# Reading a nanobody interface with Skp

The target is the outer membrane chaperone Skp (OmpH) from Variovorax.

Target sequence: MAAAAGAFSHAEELRMGYVDLEYVMWHSDLAEASQARLARQRQDAESALQAEEARSVRSAPSTLTPAMASIARRRLQADMEQRQIDELRKLADAARQAVQEIAEAEGFDFVVHDAVFVQPPHDLTQRVLVLMRQHAHR

Starting nanobody, numbered sequentially along the chain: EVQLVESGGGLVQPGGSLTLSCAASGSVSDIKAMAWYRQAPGKKRELVAGITRKGSTKYMDSVKGRFTISRDNAKNSVYLQMNSLRAEDTAVYYCAAYLRDSILLHYWGQGTLVTVSS

A model of the two together, with the target as the first chain:
């Protein structure tokens, strides 16, 4: 009788955290550094392609015709897209590891990253970024 | 990999009741917690209720006292009993699962529509 009510009142409330993963991945200083690296890599690849095109004007047989240059530009775009995917994977893995460390230390049952609560849970975003920067230090 | 299948959605009058079910399959031993989310047209997705493997629960304020989440660990299923339904509860309801070894990684079902209308 009363025991059932008492047992139910002992249920611990689920402890959840929140991480703004969109901010971490796209708008944080770490995300901006990743985009800067990708921009430099694109510029280097475009400069190399332009230098090869200049050689083809000076030299016959050239290694690069106009049709081949079009194909090479498409391949550059695909390569840069793959590099962006790789950078996003690195950021996501670092964020996951930082969240796991905090959750284990503080007993979070899970962490949400794509939902809005009526009353916000513990926001871990800045603590995640601090740990990610610390781990990247090495 | 985890697959989630929701069921139990439908059309109901204000003040009515529905029970949603979500069955998990695949690598279910890694599931630490399950939850229900909902998304109304033109609105952000929101957490409705969550439950851990041990039975700890959490509810959004607007559904507390009306909705009850429960779990059958043997069947790897989670249920949402929805009572005293209101028009603002109209949404697609999604089941989600969170894994022990990857606390951010989660899986979604396809969703089940709940419409509360006279």
């Amino acid at each position: 009788m009363a025991a059932a009510a008492g047992a139910f009142s002992h249920a611990e409330e689920l402890r959840m955290g929140y991480v703004d993963l969109e901010y971490v991945m796209w708008h944080s200083d770490l995300a901006e550094a990743s985009q800067a690296r990708l921009a430099r890599q694109r510029q280097d690849a475009e400069s190399a392609l332009q230098a090869e095109e200049a050689r083809s004007v000076r030299s016959a047989p050239s290694t690069l015709t106009p049709a081949m240059a079009s194909i090479a530009r498409r391949r550059l775009q695909a390569d840069m897209e793959q590099r962006q995917i790789d950078e996003l994977r690195k950021l996501a893995d670092a964020a996951r590891q930082a969240v796991q460390e905090i959750a284990e230390a503080e007993g979070f049952d899970f962490v949400v990253h794509d939902a809005v609560f009526v009353q916000p849970p513990h926001d871990l975003t800045q603590r995640v970024l601090v740990l990610m920067r610390q781990h990247a230090h090495r | 990999e985890v697959q989630l299948v929701e069921s139990g959605g439908g059309l109901v009058q204000p003040g009515g009741s529905l029970t949603l079910s979500c069955a998990a399959s695949g690598s279910v031993s890694d599931i630490k917690a399950m939850a229900w989310y909902r998304q109304a047209p033109g609105k952000k997705r929101e957490l409705v209720a969550g439950i851990t493997r041990k039975g700890s629960t959490k509810y959004m304020d607007s559904v507390k006292g009306r909705f009850t989440i429960s779990r059958d660990n043997a069947k790897n299923s989670v249920y949402l009993q929805m009572n005293s339904l209101r028009a603002e509860d109209t949404a697609v309801y999604y089941c989600a699962a969170y894994l022990r070894d990857s606390i951010l990684l989660h899986y979604w079902g396809q969703g089940t529509l709940v419409t509360v209308s006279s």

Every structure and binding effect described here is a computational prediction, not a measurement.

## CDR2 beside Skp L14

The T57->V design, mutated in the nanobody's CDR2, is predicted to perform on par with the starting sequence, which remains the current lead. A backbone hydrogen bond to Skp L14 gives way to a glancing contact, suggesting that this bond is dispensable.

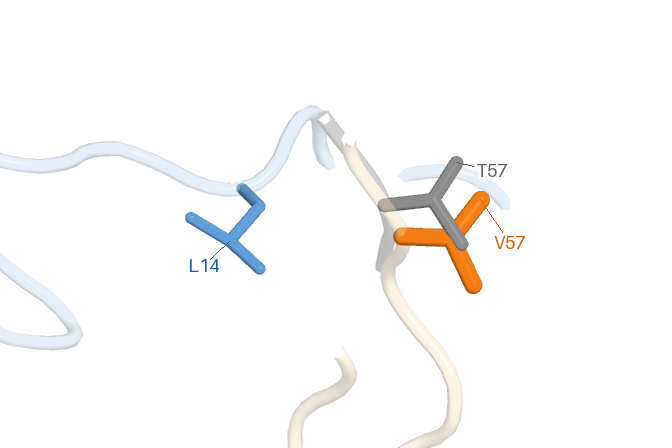
T57->V beside Skp L14, with the old side chain in gray, the new one in orange and target residues in blue. Dashes in these pictures mark polar contacts in a single prediction; the description keeps to bonds found in a majority of the models.

The I51->L mutation, also in CDR2, reduces predicted affinity. Both side chains only graze Skp L14, and the nanobody's Y98 even gains a contact with Skp V112, so the contacts do not explain the drop.

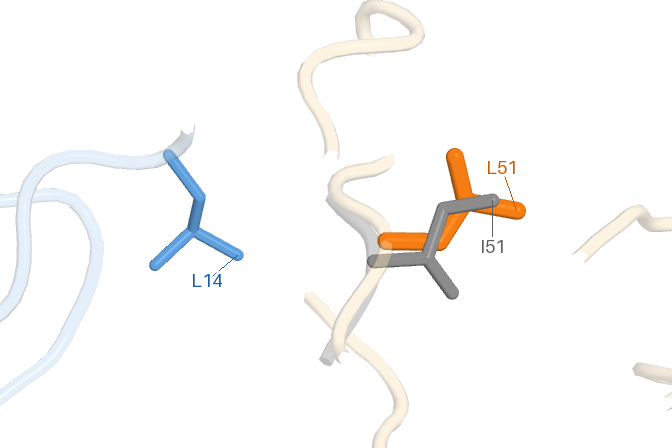
I51->L beside Skp L14.

## Across CDR1, CDR2 and CDR3

Compared with the current lead, K32->E/S102->W/I103->V is predicted to bind far worse. No reliable bound arrangement emerges. In the lead, CDR1's K32 rests against Skp D109, so glutamate might bring charge repulsion. In CDR3, tryptophan adds bulk near Skp R96 and Q100, while valine trims a well-packed isoleucine. The three effects cannot be separated.

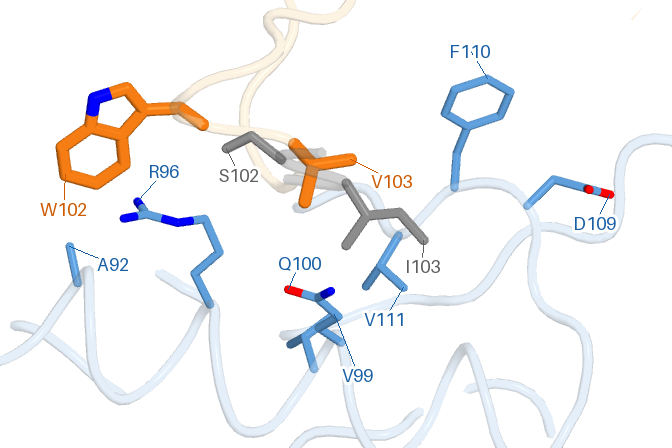
I103->V and S102->W near Skp R96, V99, Q100, F110 and V111.

For S56->R in CDR2, predicted binding holds steady. Serine's hydrogen bond to the Skp E12 backbone is traded for a salt bridge with Skp D109 and packing along Skp E12, E13 and L14. The exchange appears to be even, and serine stays.

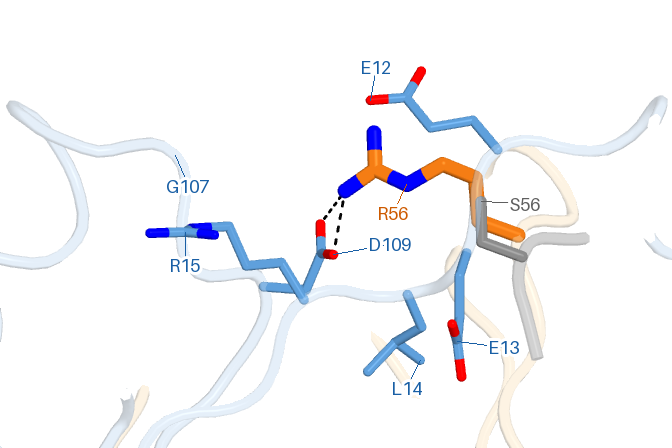
S56->R near Skp E12, E13, L14 and D109.

The CDR3 mutation S102->N is predicted to be affinity-enhancing, and this design becomes the current lead. Serine hardly reaches Skp R96 and Q100, whereas asparagine settles against that arginine. A somewhat longer polar side chain may better suit this polar face of the target's helix.

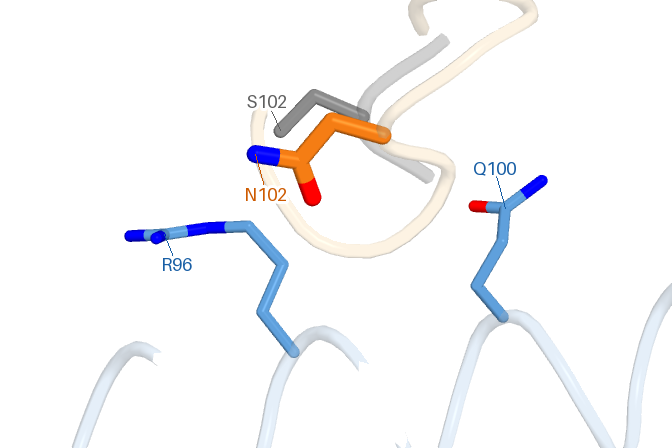
S102->N beside Skp R96 and Q100.

Modelled engagement of Skp wanes with G50->L/K58->R/R100->L/I103->V. In CDR2, L50 gains packing against Skp F110, but R58 gives up lysine's close contact with Skp L14 and M16. In CDR3, L100 loses a backbone hydrogen bond to Skp Q100. V103 pairs with the Skp V111 backbone but lets go of Skp Q100 and F110. The losses may outweigh the gains, though no single mutation can be blamed.

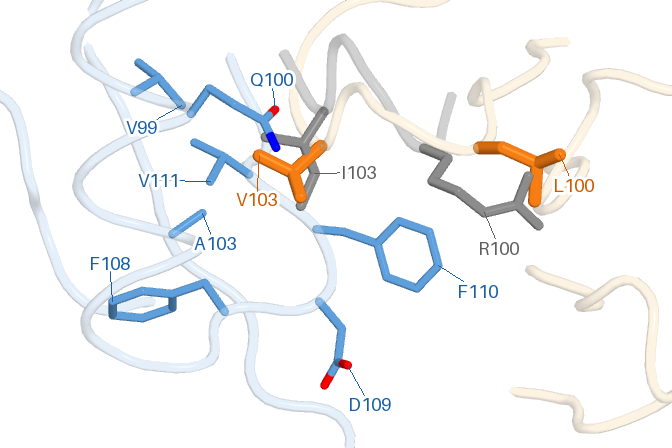
I103->V and R100->L near Skp Q100, A103, F110 and V111.

The A33->R/S56->L/Y98->F/R100->Q design is predicted to perform far worse than the current lead, and its position on Skp is uncertain. In the lead, A33 in CDR1 and Y98 in CDR3 both touch Skp F110, while S56 and R100 hydrogen-bond to Skp E12 and Q100, respectively. A large, charged arginine beside the phenylalanine ring is one plausible problem among the four changes.

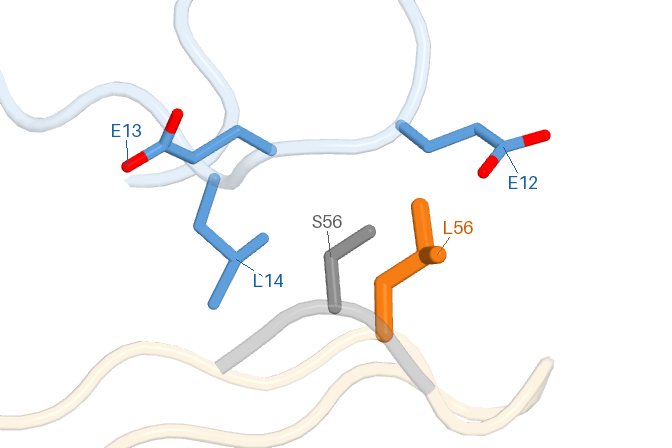
S56->L beside Skp E12, E13 and L14.

The S56->A mutation is neutral for predicted affinity, so the current lead stands. Alanine loses the hydrogen bond to the Skp E12 backbone but still lies against Skp E12, E13 and L14. As with arginine here, the serine hydroxyl seems optional.

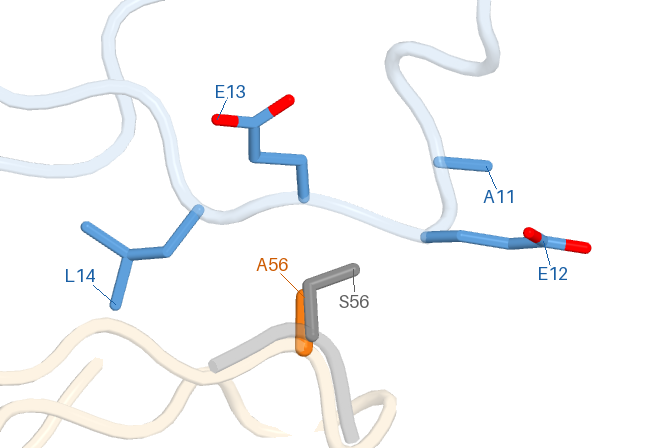
S56->A beside Skp E12, E13 and L14.

Set against the current lead, S56->A/K58->L/I103->V is predicted to bind better, and all three mutations carry forward. A56 again gives up its hydrogen bond, and L58 preserves the packing against Skp L14 and M16. V103 keeps isoleucine's contacts while adding Skp D109 and a backbone hydrogen bond with Skp V111, on a target strand. Framework M60 also meets Skp F117. Since S56->A alone is neutral, the gain probably involves position 58, position 103 or the combination.

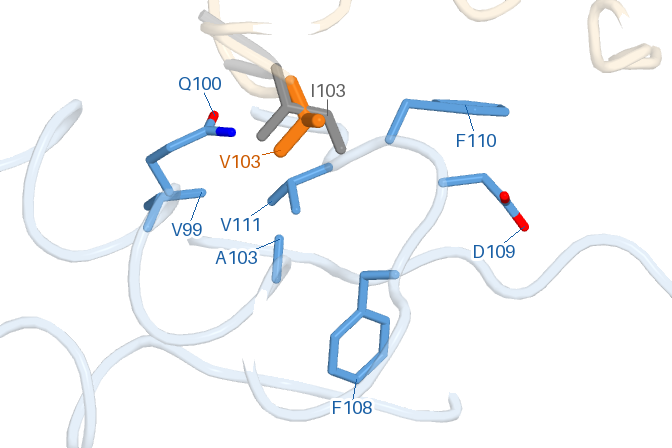
I103->V among Skp Q100, A103, D109, F110 and V111.

For K32->Q/G50->F/Y98->L/V103->A, predicted binding is far lower, and the model finds no convincing complex. The lead's Y98 and V103 both contact Skp F110, so shrinking them may leave that hydrophobic patch poorly covered. Added bulk at position 50, or the loss of K32's charge beside Skp D109, could also contribute.

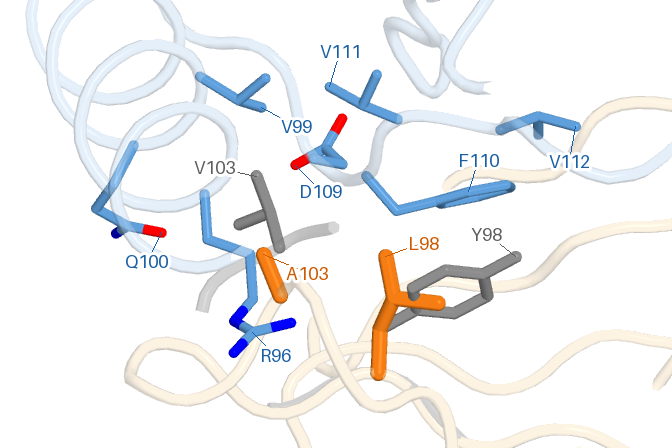
V103->A and Y98->L, laid onto the earlier design's pose, near Skp Q100, F110, V111 and V112.

## CDR3 along the helix and strand

The N102->L mutation is predicted to be affinity-lowering. Leucine still touches Skp R96, but the backbone hydrogen bond to Skp Q100 disappears, and the neighbouring V103 loses contact with Skp F110. Asparagine now outranks both serine and leucine, perhaps because it combines reach with polarity.

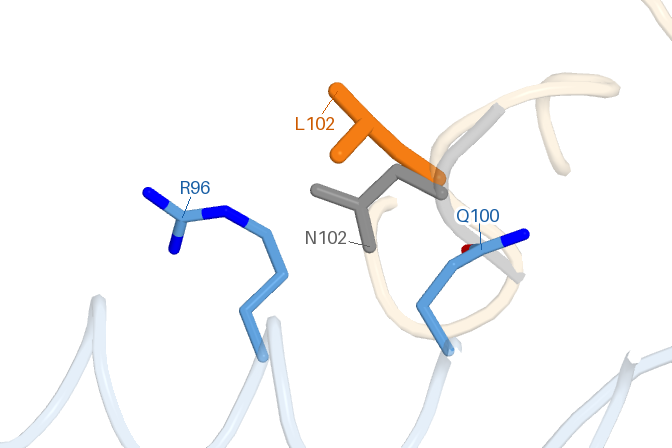
N102->L beside Skp R96 and Q100.

Modelled engagement strengthens with Y98->W, which joins the current lead. Both aromatic rings lie against Skp F110, though tryptophan offers a broader surface. Framework Y37 gains a hydrogen bond to Skp D114, while several CDR3 contacts drop away. The benefit could come from the larger ring or from this rearrangement.

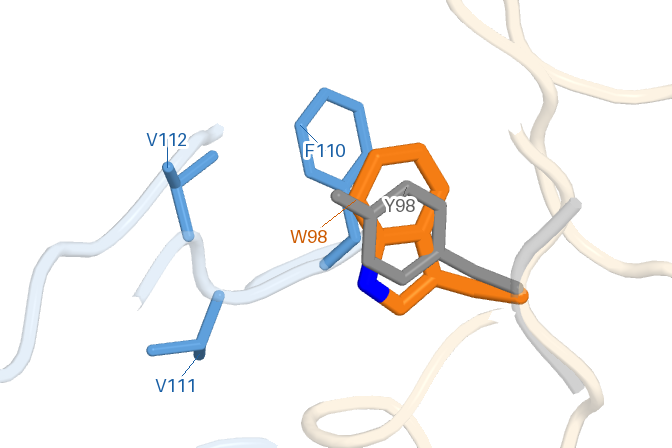
Y98->W beside Skp F110, V111 and V112.

## CDR2 and the flanks of CDR3

The A56->S/L58->K/W98->Y/H106->P design is predicted to outperform the current lead, and takes its place. Three mutations restore starting residues: S56 hydrogen-bonds to the Skp E12 backbone, K58 forms a salt bridge with Skp E13, and Y98 stays on Skp F110. Late in CDR3, proline gives up histidine's hydrogen bond to Skp D114 and only brushes Skp H113.

Meanwhile, framework R45 gains a hydrogen bond to the Skp H113 backbone, and the nanobody's L47 and V103 pick up Skp F110. Proline's constrained backbone may help seat the loop, but this design does not isolate its effect.

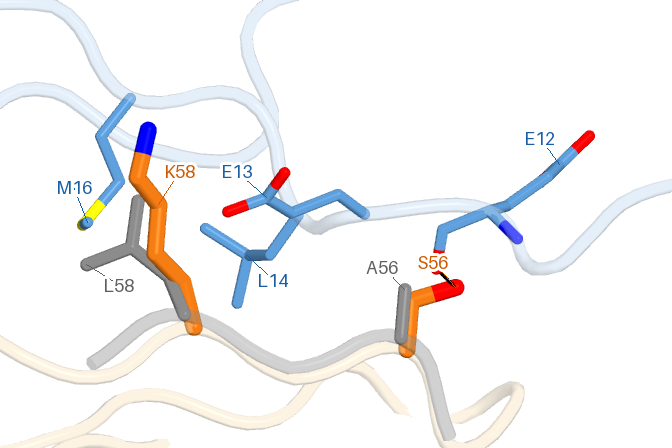
A56->S and L58->K beside Skp E12, E13, L14 and M16.

The K58->G mutation leaves predicted affinity about the same and is not kept. Glycine loses the salt bridge to Skp E13 and nearly all the packing against Skp L14 and M16. Those attractive-looking contacts apparently bring little net benefit here.

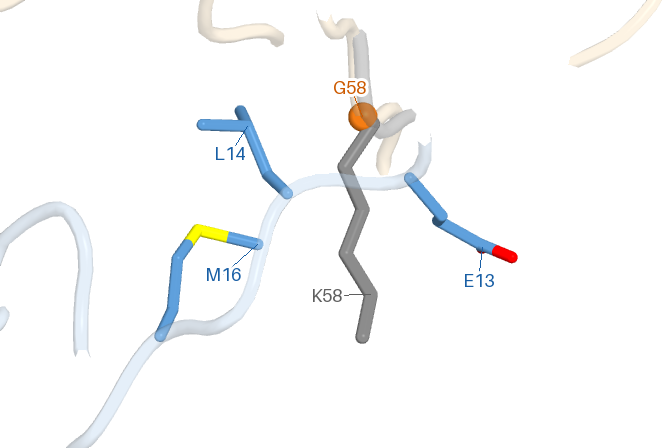
K58->G beside Skp E13, L14 and M16.

Relative to the current lead, K32->R/S56->P/N102->S/L104->F is predicted to bind far worse. R32 adds hydrogen bonds to the target backbone, and F104 reaches Skp V19 while keeping leucine's partners. However, P56 loses the bond to Skp E12, S102 loses Skp R96, and framework R45 loses its bonds to Skp H113 and V116. The bulkier F104 might displace the framework, though the other mutations may share the blame.

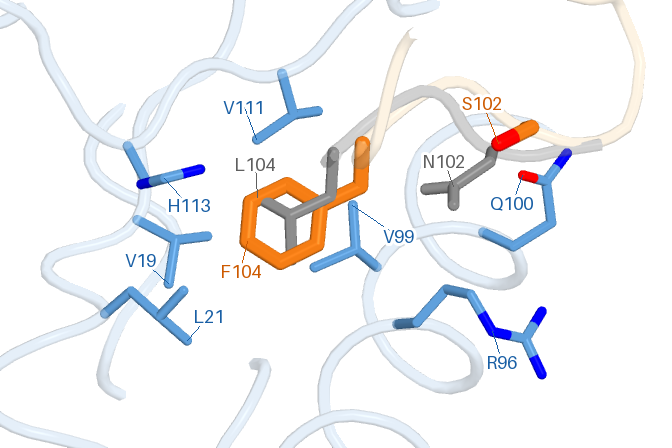
L104->F and N102->S near Skp V19, L21, R96, Q100 and H113.

For P106->Y, predicted binding is far lower. Tyrosine makes fuller contact with Skp H113, but the nanobody loses hydrogen bonds from R45 to Skp H113 and from D101 to Skp R96, along with V103's packing against Skp Q100. This suggests that proline's influence on loop shape matters more than direct contact here.

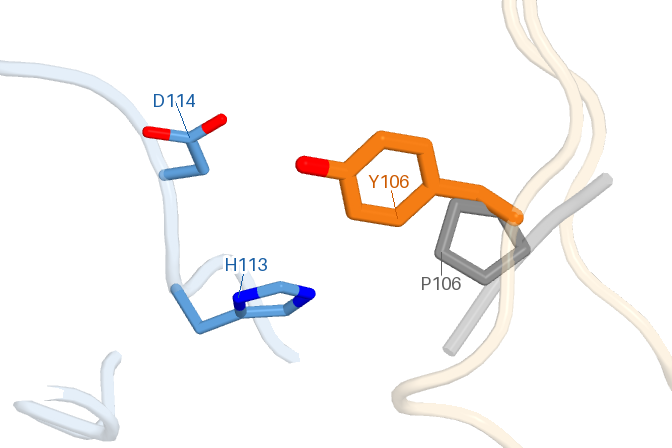
P106->Y beside Skp H113 and D114.

## CDR1 near Skp D109 and F110

The A35->M mutation is predicted to be affinity-lowering. Methionine presses against Skp F110, which alanine only skims, but A33 loses its own contact with that ring and R45 loses its bond to Skp H113. The longer side chain may crowd an already occupied patch.

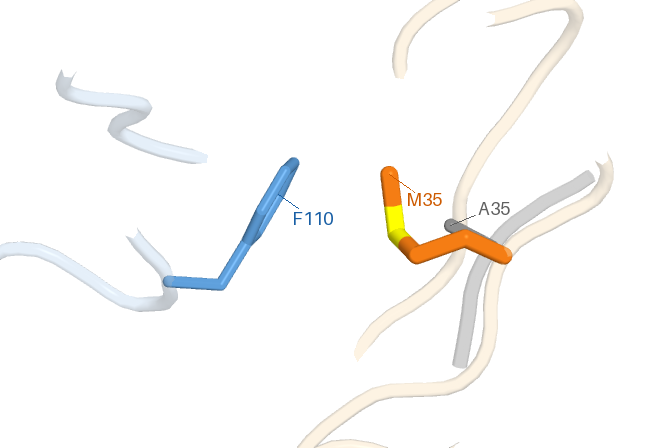
A35->M beside Skp F110.

Modelled engagement is essentially unchanged with K32->R, so lysine stays. Arginine keeps the packing against Skp D109 and adds a salt bridge and a hydrogen bond to that residue's backbone. The loss of R45's bond to Skp H113 may offset those gains.

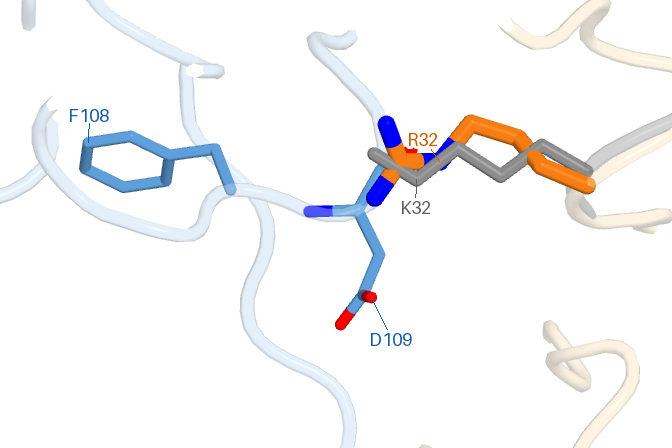
K32->R beside Skp F108 and D109.

## What the Skp surface asks of a binder

The best design overall carries S102->N/I103->V/H106->P and is predicted to bind far better than the start, with a confidently modelled interface.

Its sequence: EVQLVESGGGLVQPGGSLTLSCAASGSVSDIKAMAWYRQAPGKKRELVAGITRKGSTKYMDSVKGRFTISRDNAKNSVYLQMNSLRAEDTAVYYCAAYLRDNVLLPYWGQGTLVTVSS

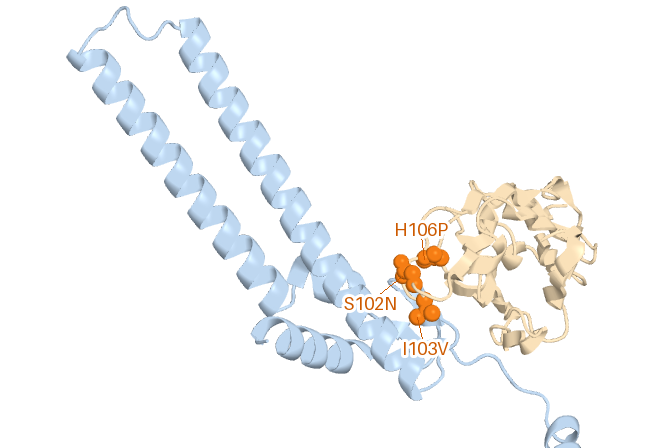
The whole final complex, with Skp in pale blue, the nanobody in pale orange and the side chains that differ from the start as orange spheres.

The predictions favor a closely fitted hydrophobic cluster around Skp F110, built from the nanobody's small A33, aliphatic L47 and V103, and an aromatic residue at 98. Nearby, L104 covers Skp L21, V99, V111 and H113. Backbone pairing joins V103 to Skp V111 and framework R45 to Skp V116.

In CDR3, they favor polar asparagine at 102, facing Skp R96 and Q100, and proline over tyrosine at 106. Other nanobody positions are more forgiving: 32 accepts lysine or arginine beside Skp D109, and 56, 57 and 58 tolerate each single mutation tried.

The predictions argue against leucine at nanobody positions 51 and 102, methionine at 35, and the tested combinations that alter several residues around Skp F110 while adding bulk at 33 or 50. An extra contact can cost others across the interface, so judge each larger side chain by what it displaces as well as what it touches.